User: What surface does this 68-residue minibinder cover on its target, a Rap1a immunity protein domain-containing protein?

Target: MITIKALSLNVFVLALANCPHLSLADGFTSADVLEWAEDSQDSFFQTSVTMIGVVATQTGAHGHIAACIDDWYWEGNTANPEHNDTIRAAMQRFPDLYPQAIVLAVVEKQCGKFSGS

Starting binder: MEIYPIKEVILRIQAEIAKLYYEDHKGSVDFDWIDNKLIVTFTTKKGVKILIFEIIPEDDEHLALEQL

Expert: It covers a mostly helical surface, where the target's nonpolar Trp36, Phe44, Met51 and Leu104 lie among the polar Ser43, Thr47 and Ser48. The binder lays its first helix along this face, with a strand alongside. All structures and outcomes here are computed, and none has been checked by experiment.

User: For the first round, how would you classify the effect of Q14Y on binding?

Expert: Predicted binding decreases, so the starting design stays. The binder's Gln14 sits against the target's Ser48, Met51, Ile52 and Gln100. Tyrosine may be too bulky there, but the variant has no reliable pose to inspect.

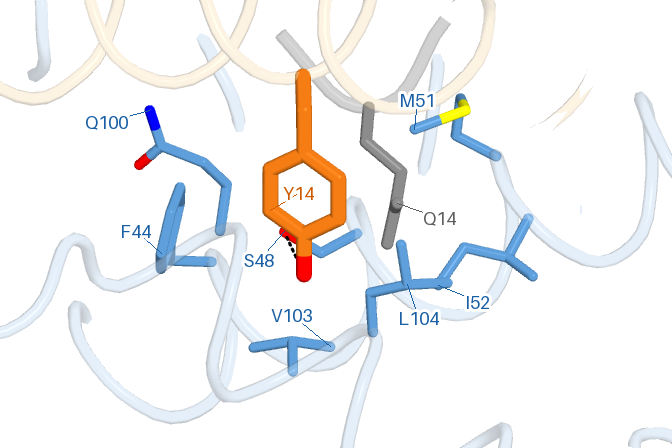
Q14Y near the target's Ser48, Met51 and Gln100, with the old side chain gray, the new one orange and target residues blue. Here and below, any dashes link polar atoms that lie close in one sampled model; the discussion ignores those that don't recur across predictions.

User: What does Q14N+A18L do to affinity?

Expert: Predicted affinity rises sharply, making this the best design so far. The binder shifts, and its Asn14 hydrogen-bonds to the target's Ser48. Binder Leu18 keeps alanine's contacts with the target's Phe28 and Phe44 and also reaches Trp36 and Pro99, plausibly filling a hydrophobic hollow. Neither mutation can be credited alone.

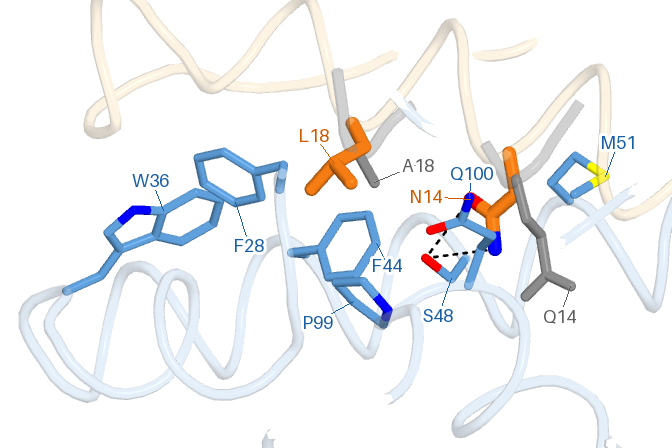
Q14N+A18L among the target's Phe28, Trp36, Phe44 and Ser48.

User: Would adding N14H+E61N make the complex more or less stable?

Expert: Less stable, by prediction, so both are dropped. Binder His14 still hydrogen-bonds to target Ser48, and the binder's loop residue Asn61 gains a bond to target Ser115. Binder Ile17 loses touch with target Met51, but the contacts do not clearly explain the decline.

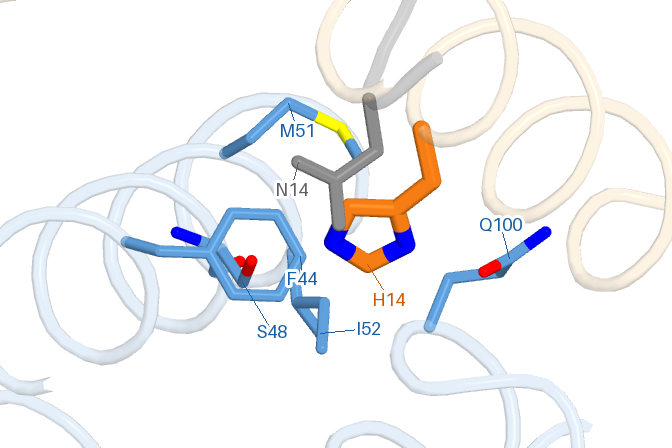
N14H beside the target's Ser48, Met51 and Ile52.

User: Is I6N+W33T stronger or weaker than the best design so far?

Expert: It is predicted to be much weaker. The binder's helical Ile6 normally meets target Phe114, while its strand residue Trp33 rests on the target's Val54 and Gln58. Polar replacements probably sacrifice that packing, though the variant cannot be placed with confidence.

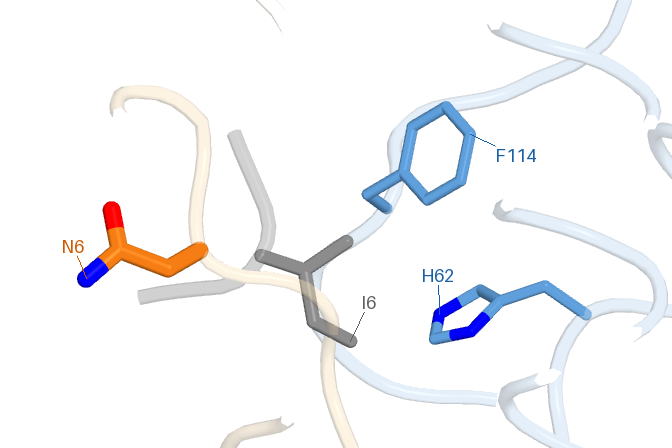
I6N near the target's His62 and Phe114.

User: Does L18F+L38I increase binding, decrease it or leave it unchanged?

Expert: Computed binding decreases greatly. Binder Phe18 adds a contact with target Val33, and the binder's strand residue Ile38 reaches target Gln58. However, binder His25 loses its hydrogen bonds to the target's Trp36 and Ser40. The larger ring may crowd that end of the interface, although either mutation could be responsible.

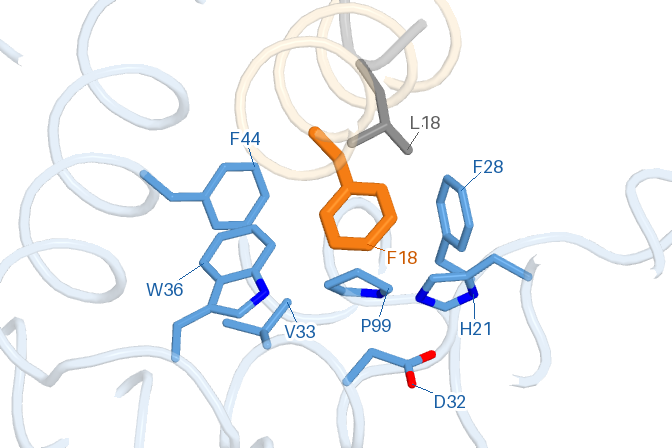
L18F among the target's Phe28, Val33 and Trp36, with the old binder laid onto the new pose.

User: How does W33S alone affect affinity?

Expert: Modelled affinity falls. Binder Ser33 hydrogen-bonds to target Gln58 but gives up tryptophan's packing against that residue and target Val54, and the pose moves. The new bond apparently cannot replace a broad ring.

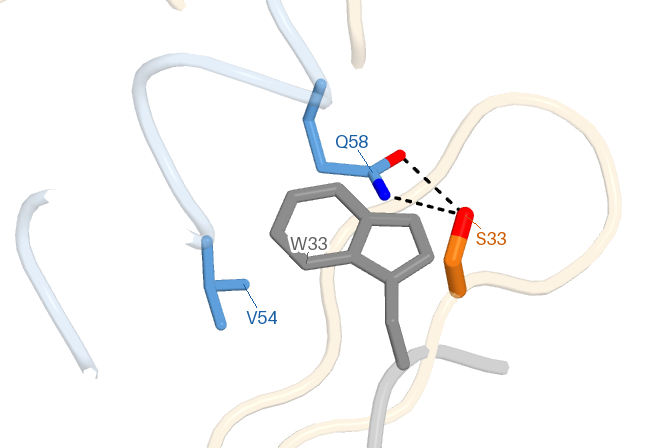
W33S beside the target's Val54 and Gln58.

User: With K7H+Y21I, how stable would the complex be?

Expert: Far less stable, in the prediction. Binder Lys7's salt bridge to target Glu108 disappears. At the helix's other end, binder Ile21 still touches the target's Trp36 and Phe44, but lacks tyrosine's hydrogen bonds to Ser43 and Thr47. The binder also shifts, and either loss could contribute.

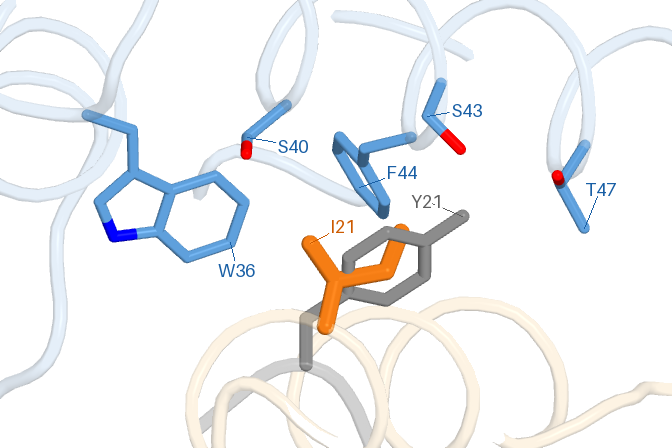
Y21I near the target's Trp36, Ser43, Phe44 and Thr47.

User: Does I10L+L18D make a stronger or weaker binder?

Expert: A much weaker one is expected, and no dependable pose emerges. Binder Ile10 ordinarily nestles among the target's Met51, Ile52, Val55, Leu104 and Phe114. Leucine changes that shape, while binder Asp18 would bring a charge into an aromatic patch. Burying the charge seems the likelier problem, but this round cannot separate them.

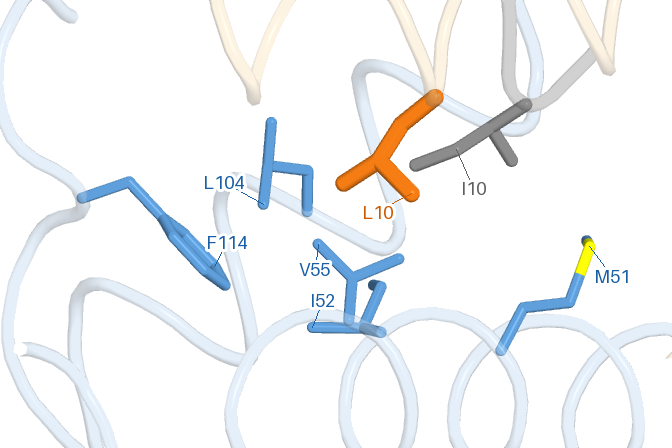
I10L among the target's Met51, Val55, Leu104 and Phe114.

User: How would you classify the effect of K7S?

Expert: Predicted binding increases, and K7S is carried forward. Binder Lys7 lies against the target's Leu104 and Phe114 and pairs with its Glu108, whereas serine only grazes them. The contacts do not explain the gain, though confining a flexible, charged lysine may cost more than its salt bridge repays.

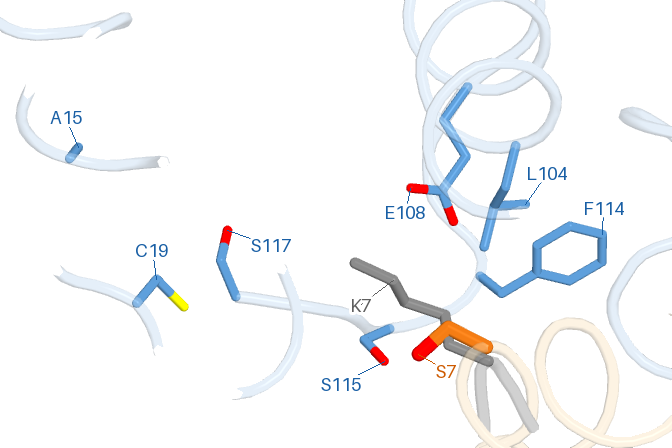
K7S near the target's Leu104, Glu108 and Phe114.

User: What happens to affinity with Y22R+E58I?

Expert: Computed affinity increases, so both join the best design so far. Binder Arg22 keeps tyrosine's contact with target Phe28 and adds a salt bridge to Asp26 in the same target loop. Binder position 58, on a strand, makes no lasting contact before or after. The charge pair is a plausible cause, but is not tested alone.

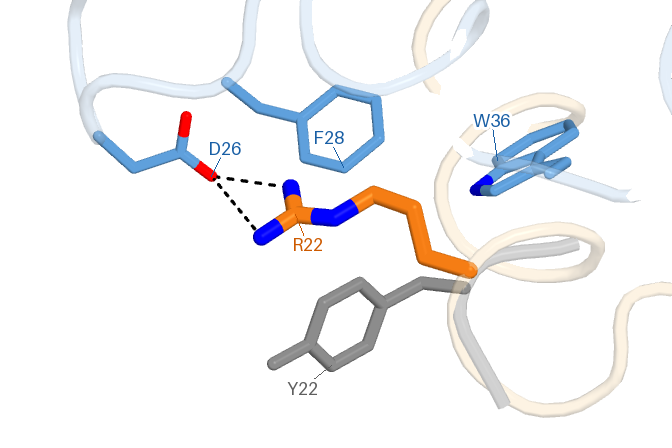
Y22R beside the target's Asp26 and Phe28.

User: Would I13F+Y21F stabilize or destabilize the complex?

Expert: It is predicted to destabilize it greatly. Binder Phe13 keeps isoleucine's contact with target Met51 and adds Val55. Binder Phe21 preserves the ring's packing but, lacking a hydroxyl, loses the bonds to the target's Ser43 and Thr47. The bond from binder Asn14 to target Ser48 also goes, suggesting that added packing cannot make up for these polar contacts.

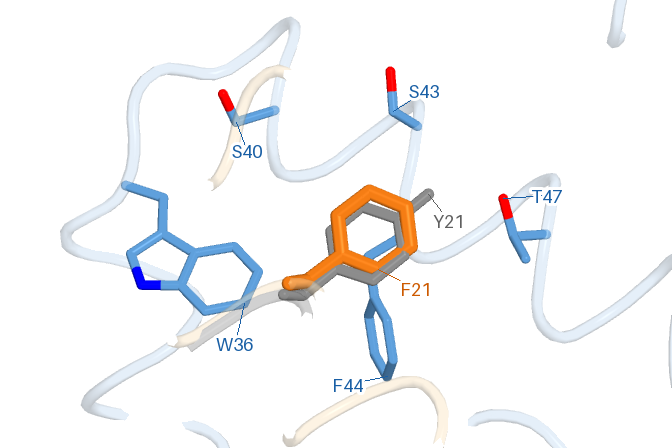
Y21F near the target's Ser43, Phe44 and Thr47.

User: Is the I6W+G27M variant stronger or weaker?

Expert: Weaker, as modelled. Binder Trp6 reaches beyond the target's Phe114 to Val55, Ala56 and His62, but binder Ile10 loses its own contact with Phe114, perhaps through crowding. The binder's loop position 27 only brushes target Ser43 either way.

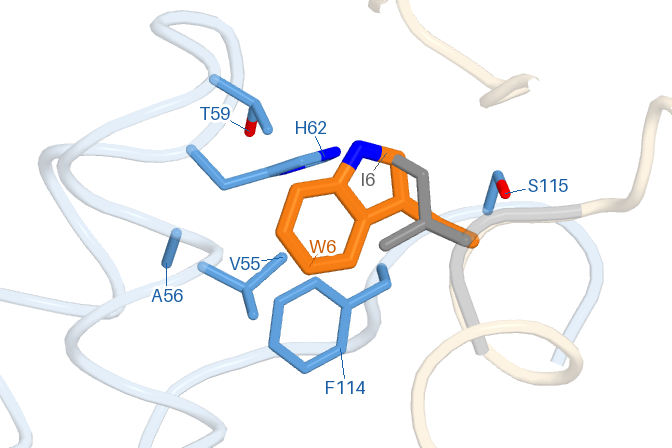
I6W among the target's Val55, His62 and Phe114.

User: Does H25L+D60S change binding?

Expert: Predicted binding is essentially unchanged, and the pair is not kept. Binder Leu25 loses histidine's hydrogen bond to target Trp36, yet still leans on that ring and keeps the backbone bond to target Ser40. Binder Ser60 loosens a contact with target Ala61. The lost loop contacts appear dispensable.

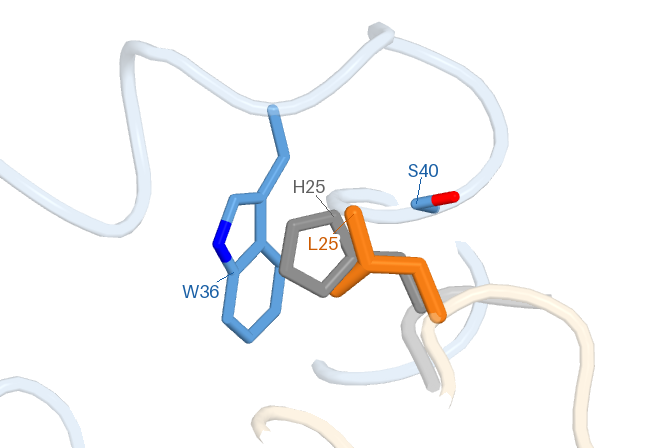
H25L beside the target's Trp36 and Ser40.

User: How does affinity respond to Y21V+W33K?

Expert: It is expected to decrease. Binder Val21 retains some packing but no hydrogen bonds to the target's Ser43 and Thr47. Binder Lys33 scarcely reaches target Gln58, where tryptophan covers both it and Thr59. The pose shifts, and both losses may matter.

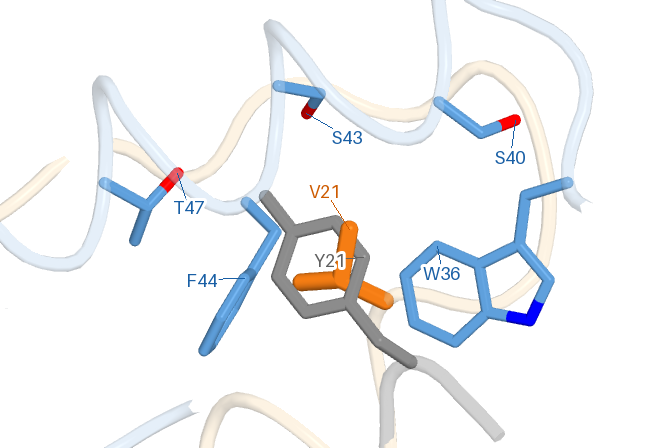
Y21V near the target's Trp36, Ser43 and Phe44.

User: If Y21K+H25P goes in, is the complex more or less stable?

Expert: About equally stable in the prediction, so the best design so far stands. Binder Lys21 loses the bond to target Thr47, but lies along the target's Trp36 and Phe44 and hydrogen-bonds to Ser43. Binder Pro25 keeps only the packing against target Trp36. Lysine's long chain and polar tip may imitate tyrosine in a way that isoleucine, phenylalanine and valine cannot.

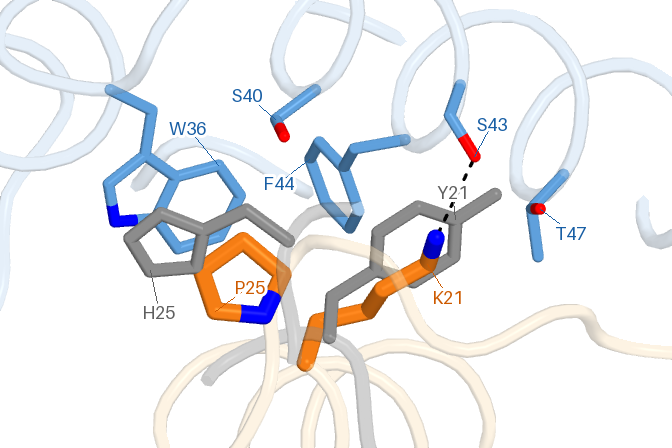
Y21K+H25P beside the target's Trp36, Ser43 and Phe44.

User: Is I17H a stronger or weaker binder?

Expert: Far weaker, by prediction. Binder Ile17 simply touches target Thr47, while histidine hydrogen-bonds to both Thr47 and Ser48. Binder Asn14, a helical turn away, loses its own bond to target Ser48, so histidine may be displacing a better-placed partner.

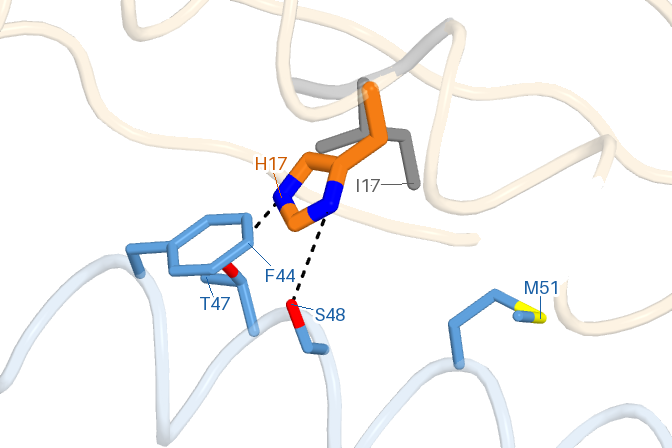
I17H near the target's Phe44, Thr47 and Ser48.

User: How would you classify P57K?

Expert: Computed binding is about unchanged, and proline stays. Either residue at this binder strand position contacts target Thr59, which may explain the tolerance.

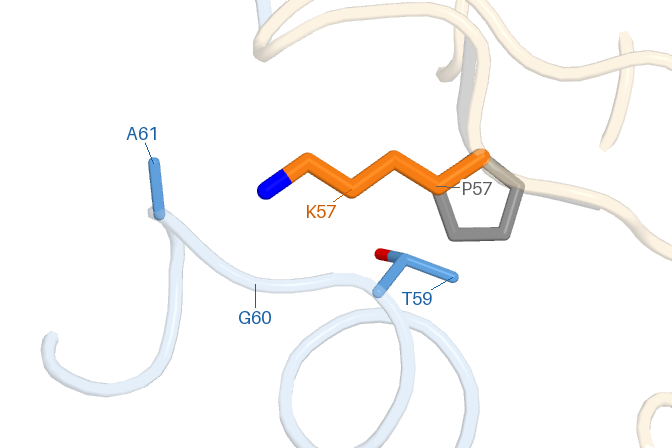
P57K beside the target's Thr59.

User: Which design is best overall, and what does this target want?

Expert: The best carries K7S+Q14N+A18L+Y22R+E58I. It is predicted to bind far better than the start, with a confidently modelled interface.

Final binder: MEIYPISEVILRINAEILKLYREDHKGSVDFDWIDNKLIVTFTTKKGVKILIFEIIPIDDEHLALEQL

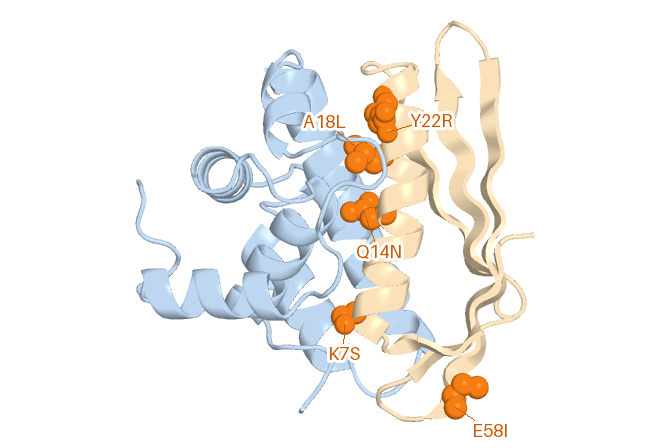
The final complex, with the target pale blue, the binder pale orange and side chains that differ from the start as orange spheres.

The predictions favor a binder helix that matches nonpolar patches with aliphatic side chains: Ile6 and Ile10 near target Phe114, and Leu18 against the target's Phe28, Trp36 and Phe44. Alongside, they favor the broad ring of binder Trp33 over target Gln58.

For polar contacts, they favor a compact Asn14 on the binder facing target Ser48, and an Arg22 facing target Asp26. Binder position 21 fares best when it both packs and hydrogen-bonds to target Ser43, as tyrosine and lysine do, while position 7 does better with serine than lysine.

On the binder, they disfavor aromatic rings at 6, 14, 17 and 18, a negative charge at 18, purely nonpolar side chains at 21 and small polar ones at 33. Many of these preferences come from paired mutations, so each position's share remains an inference.